# Substitutions in a two-helix minibinder against a Streptomyces membrane protein

The starting design was a 66-residue minibinder whose two helices lay against a largely helical, hydrophobic surface of an integral membrane protein from Streptomyces.

Starting design: SELKEIKEMMEKLYKPGVAFLERMAEEGGPEAAEEAARHKPVLKKMYEAASKIFDAGIALEEAEHQ

Target, possibly one domain of the protein: MQASAIHGDVVLSASSSLSSEEAELRKRAAQRLLRKFDEEDAARERAAAALRRKREEEQRELAEYLKTVRRRCRRSEVLIGLVGAVAITIAYTAQSGIATVIWLIMMGVIMYYSWWPRWKVLRDAHVGRTITVPLDRKKW

Structure prediction before any mutation:
Amino acid sequence: MQASAIHGDVVLSASSSLSSEEAELRKRAAQRLLRKFDEEDAARERAAAALRRKREEEQRELAEYLKTVRRRCRRSEVLIGLVGAVAITIAYTAQSGIATVIWLIMMGVIMYYSWWPRWKVLRDAHVGRTITVPLDRKKW
Amino acid sequence: SELKEIKEMMEKLYKPGVAFLERMAEEGGPEAAEEAARHKPVLKKMYEAASKIFDAGIALEEAEHQ
């Protein structure tokens, strides 16, 4: 038991001088590690901010697309409704059932090919489905 | 524009509608010919009124983009 304690005292004395130098080296190593963590934290914050800006831009673009689609859909509804009212008035005063049927078929086809796709986009946006915004603004 | 596409489609659909009335007149005898002659001007009037409304809408749309 005694020999281990004596050797420990001598080692501690010499180690005390080396321990001070070792403590300084450990302090410098800890400082470098802290700087590295700070740099990594800053990089993660910049990446997160960049991702948020990208998502915000995508949301703004989607909002503009849906606003444009809604405006065009509503404008088309108003004009089709006005045309329908005028046409039904003409057909009723002329008592022409055949002209009315032909007209309804024409308007039904127009609604299916022109209005329906835009209304479907608005409905899909309402129920939370993913909407693909066309790159070509003419297709909006 | 969307309104121009709708007007073009309306023109494309109007022609078969008129052709149906003309075929009705040719194949249906005197009473059918009289009916076709009655309905054809009505369909034309409806088409012309609709065309004017869409032309006004197109003109308004173009003015808004100035």

Binder helix 1 set I6, M9, M10 and L13 against target I110. On helix 2, M46 nestled among target A87, I90, A91, A99 and W103, while R38 and H39 hydrogen-bonded to the target's A94–S96 stretch. Binder glutamates paired with target R75 and R118.

All structures and binding changes described here were computed, not measured. Each variant was built on the incumbent, the best design so far.

## Variant 1: M9V

The predicted outcome of M9V was a loss of affinity. The helix 1 methionine had reached target V109, I110 and Y113, whereas valine reached only I110. Binder L13 also lost contact with target I110. Valine was probably too short to cover this patch, and the starting design remained the incumbent.

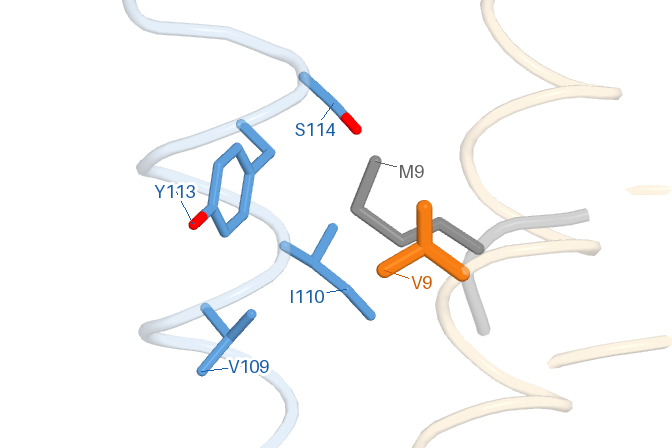
M9V near target V109, I110, Y113 and S114, with the old side chain gray, the new one orange and target residues blue. Throughout, dashed lines are the polar contacts of just the one model drawn; the text counts only contacts that most of the models share.

## Variant 2: Y14I/G57V

With Y14I/G57V in place, the binder was predicted to outperform the incumbent. On helix 1, tyrosine had only grazed target M106, while isoleucine packed against both W103 and M106. Position 57, on helix 2, skimmed target L79 before and after. Other helix 1 contacts shifted, with some lost. A better hydrophobic fit at position 14 is plausible, but neither substitution was tested alone. Both were carried forward.

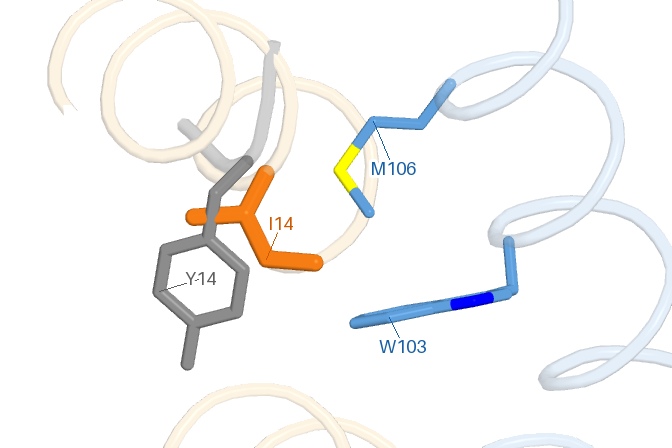
Y14I beside target W103 and M106.

## Variant 3: L3G

The L3G variant's affinity was estimated to be higher than the incumbent's. Leucine, near the start of helix 1, had rested on target R75 and L79; glycine scarcely reached L79. Binder I6 moved from target S114 to L79, and binder E5 took over the salt bridge to target R118 from binder E2, which also left target S76 and met R75. This rearrangement may have outweighed the lost leucine contacts. L3G was kept.

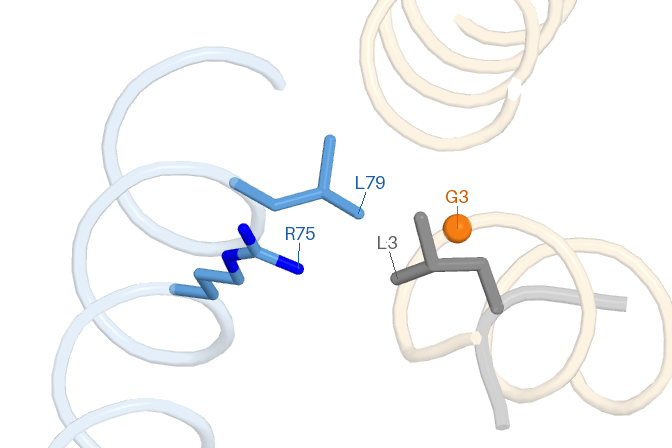
L3G beside target R75 and L79.

## Variant 4: M46P

The M46P variant probably bound far less strongly, according to the model. Proline retained target A87, I90 and W103 but gave up A91 and A99. It lacks both methionine's reach and the backbone amide hydrogen a helix needs, so it may have underfilled the pocket and strained helix 2. Methionine stayed.

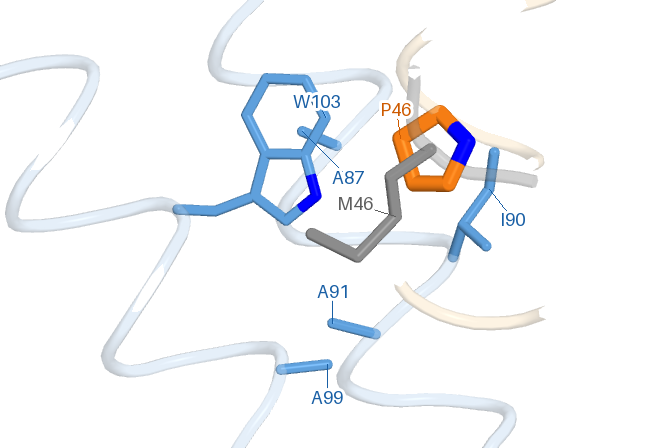
M46P among target A87, I90, A91, A99 and W103.

## Variant 5: L43F

Bearing L43F, the binder was expected to bind much less strongly. The ring on helix 2 kept leucine's contacts with target I102 and W103 and added M106, but neighbouring binder V42 lost target A99. The extra bulk may have crowded an already snug region, so the added contact brought no net benefit. Leucine was retained.

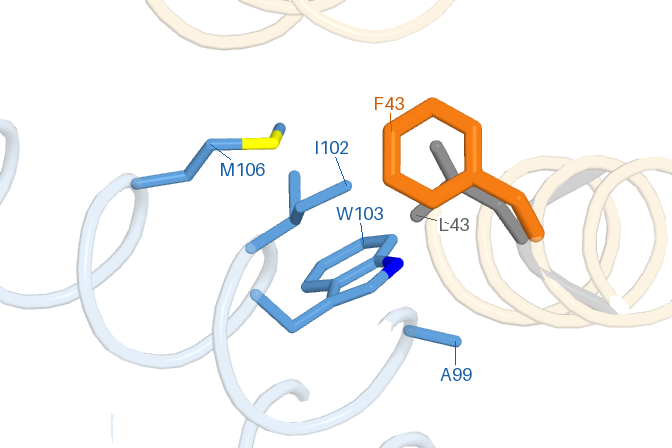
L43F with target A99, I102, W103 and M106.

## Variant 6: L43F/M46P

Against the incumbent, L43F/M46P lost heavily on predicted affinity. Phenylalanine touched the same target residues as leucine, I102 and W103, while proline again missed A91 and A99. Binder H39 also lost its hydrogen bond to target S96. Enlarging one side chain did not compensate for shrinking its neighbour a turn away, and the pair was dropped.

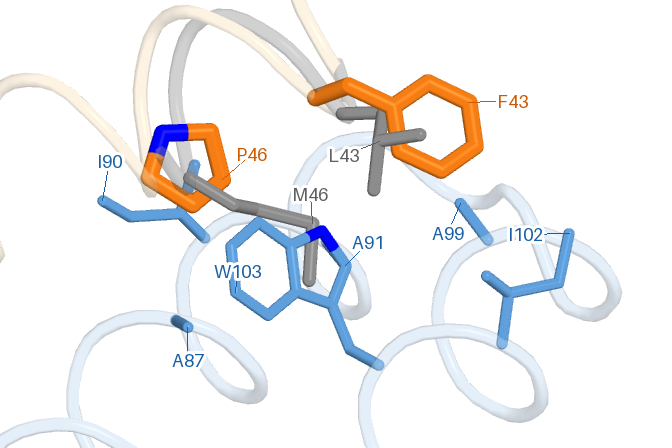
L43F/M46P among target A87, I90, A91, A99, I102 and W103.

## Variant 7: F54L

For F54L, the predicted outcome was a gain of affinity. The helix 2 phenylalanine had contacted target L79 and V83; leucine kept only V83, and binder M10 lost target M106. These losses do not explain the gain, although a smaller aliphatic side chain may have fitted more comfortably. This variant became the incumbent.

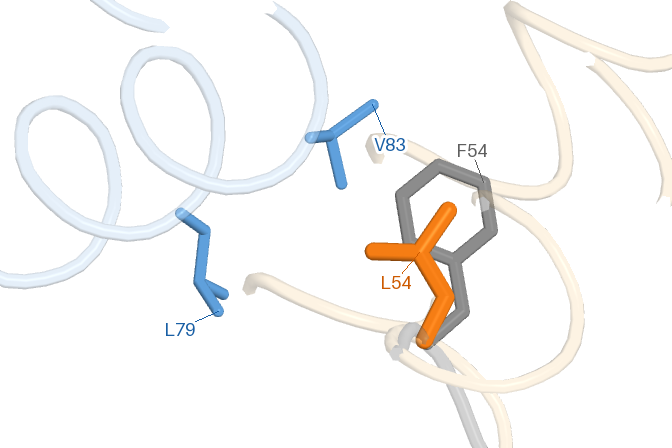
F54L beside target L79 and V83.

## Variant 8: R38F

With R38F in place, the binder roughly matched the incumbent's computed affinity. Arginine's hydrogen bonds to the backbone of target A94 and Q95 gave way to ring packing against S96, and binder M10 regained target M106. Either the exchange was even or those bonds contributed little. The substitution was not adopted.

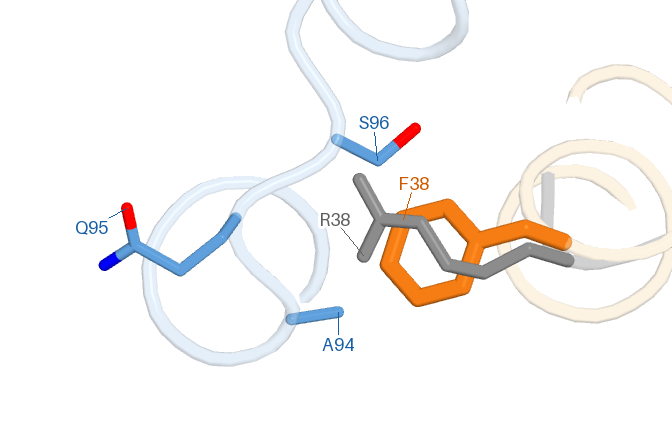
R38F near target A94, Q95 and S96.

## Variant 9: M46P

The affinity of M46P, now on the incumbent carrying L54, was estimated to be far lower. Contacts with target A91 and A99 disappeared again, as did that between binder L21 and target I102. The recurrence suggested that methionine helped seat both binder helices. The incumbent stood.

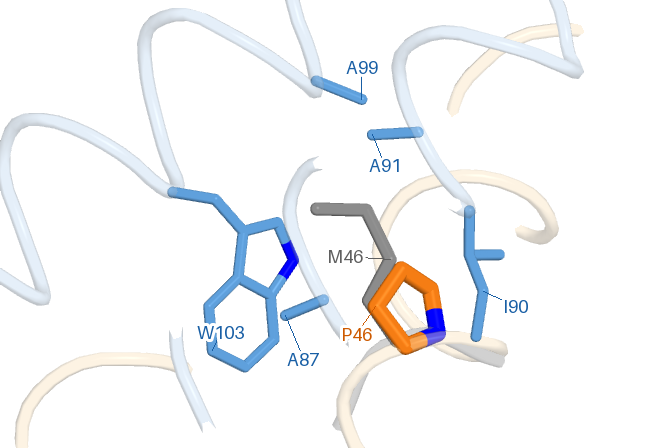
M46P with target A87, I90, A91, A99 and W103.

## Variant 10: H39N

The H39N variant was predicted to bind about as strongly as the incumbent. Histidine on helix 2 had hydrogen-bonded to target S96 and lain against S96 and I98. Asparagine preserved that packing, added A99, and bonded instead to the backbone of I98 and A99. One polar arrangement apparently replaced another. Histidine stayed.

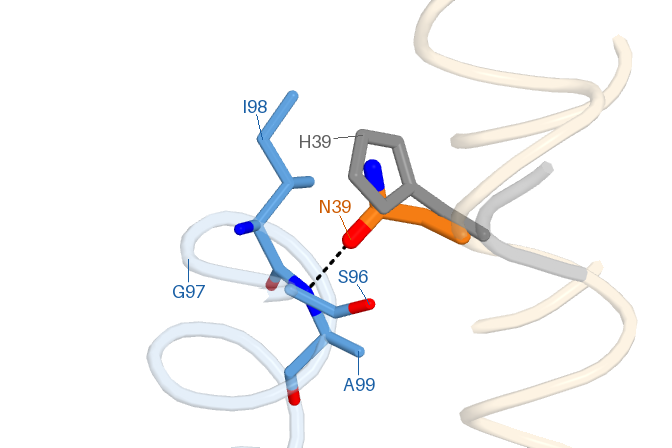
H39N near target S96, G97, I98 and A99.

## Variant 11: G3F

Bearing G3F, the binder had essentially unchanged binding strength in the model. Phenylalanine restored packing against target R75 and L79, but binder L54 and V57 lost target V83 and L79, respectively. Gains and losses may have cancelled. Glycine was kept, although the tie argued against size alone explaining its earlier advantage over leucine.

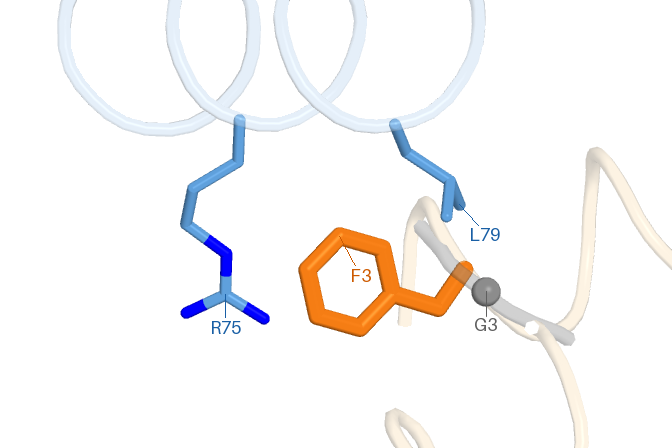
G3F beside target R75 and L79.

## Variant 12: H39Y

Against the incumbent, H39Y lost on predicted affinity. Tyrosine still lay against target S96 and I98, but the hydrogen bond to S96 went unreplaced. Together with the tolerated asparagine, this suggested that the position suited a compact polar group able to bond near the target loop. Tyrosine was discarded.

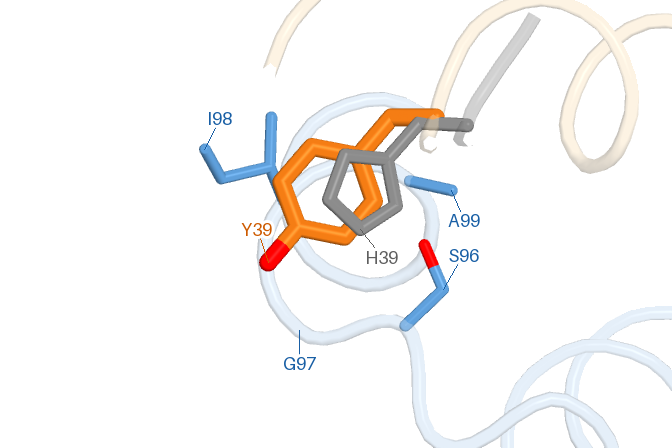
H39Y near target S96, G97, I98 and A99.

## Variant 13: E2Y

The predicted outcome of E2Y was a large loss of affinity. In the incumbent, this helix 1 glutamate formed salt bridges with target R72 and R75. Tyrosine leaned on target R75 and L79 but offered no negative charge. Losing the charge pairing was the likely cause, and glutamate remained.

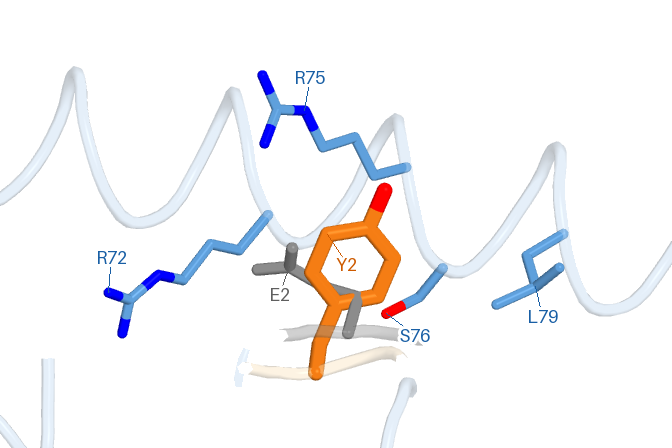
E2Y with target R72, R75, S76 and L79.

## Variant 14: F20V

With F20V in place, the binder was expected to perform much like the incumbent. The helix 1 ring had only brushed target I98 and I102, while valine packed against I102. The ring thus seemed dispensable, but the substitution was not carried forward.

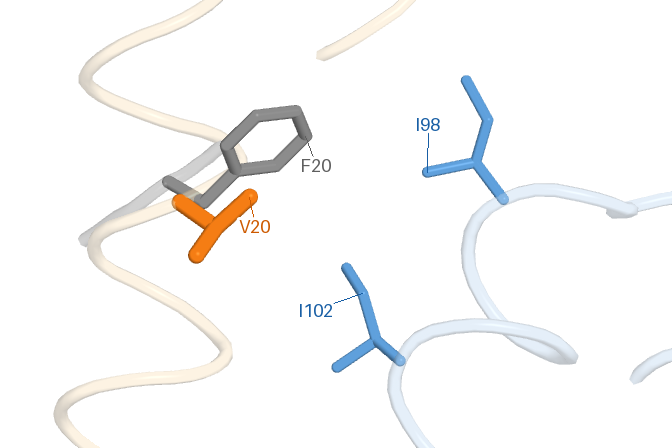
F20V beside target I98 and I102.

## Variant 15: R38K

The R38K variant's affinity was estimated to be close to the incumbent's. Lysine kept the charge but lost the bonds to the target A94 and Q95 backbone and found no lasting partner. As with phenylalanine, the tie implied that these bonds added little. Arginine stayed.

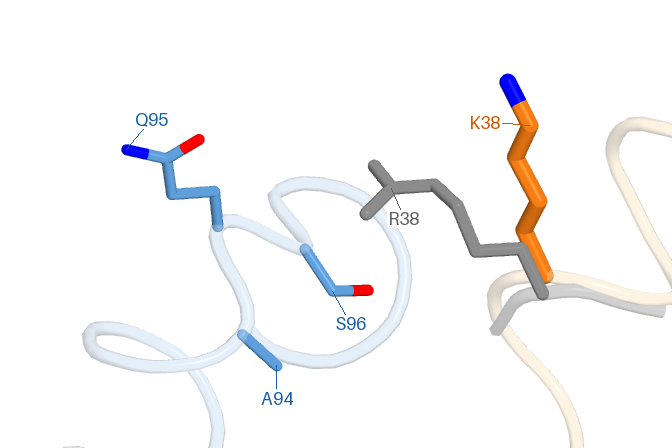
R38K near target A94, Q95 and S96.

## Variant 16: F20Y

By the model's estimate, F20Y probably bound about as strongly as the incumbent. Tyrosine, like phenylalanine, made only glancing contact with target I98 and I102, consistent with a tolerant position at the interface edge. The incumbent was unchanged.

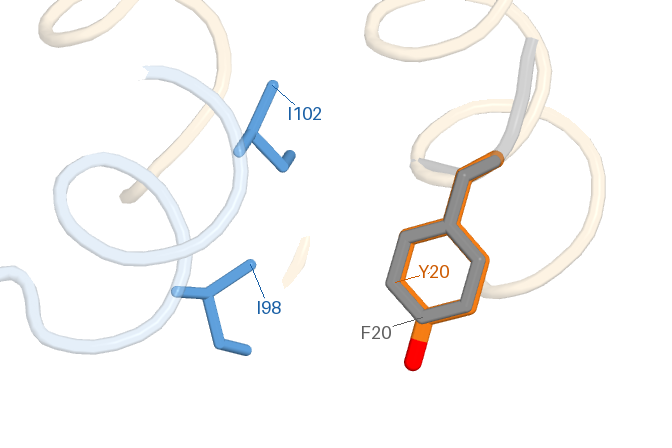
F20Y beside target I98 and I102.

## The final design and what the target favors

The best design was variant 7, carrying L3G/Y14I/F54L/G57V. Its predicted binding was far better than that of the start, and its interface was modelled with confidence.

Final design: SEGKEIKEMMEKLIKPGVAFLERMAEEGGPEAAEEAARHKPVLKKMYEAASKILDAVIALEEAEHQ

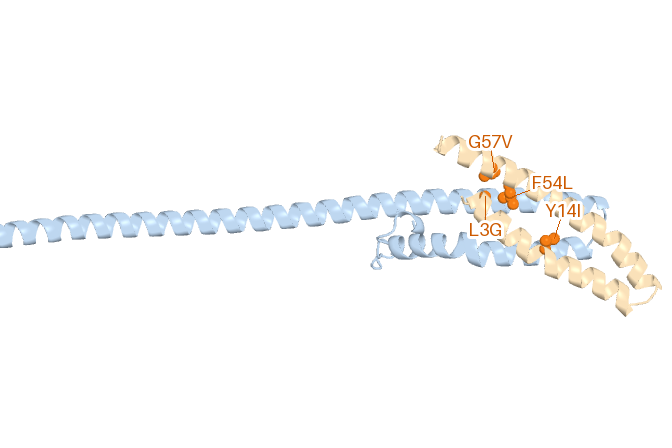
The final complex, with the target pale blue, the binder pale orange and side chains that differ from the start as orange spheres.

The predictions favor a hydrophobic binder face that fits without excess bulk. At its centre, they favor methionine at 46, reaching target A91 and A99, and leucine at 43 against target I102 and W103. Around these, they prefer a long side chain at binder position 9 and leucine at 54, with I14 and V57 supported only as a pair.

Among the binder's polar positions, they favor an acidic residue at 2, facing target R72 and R75, and a compact hydrogen-bonding residue at 39. Positions 20 and 38 tolerated the replacements tried, and position 3 accepted glycine or phenylalanine. The choices to avoid are chiefly proline at 46, phenylalanine at 43 and tyrosine at 2, followed by valine at 9 and tyrosine at 39.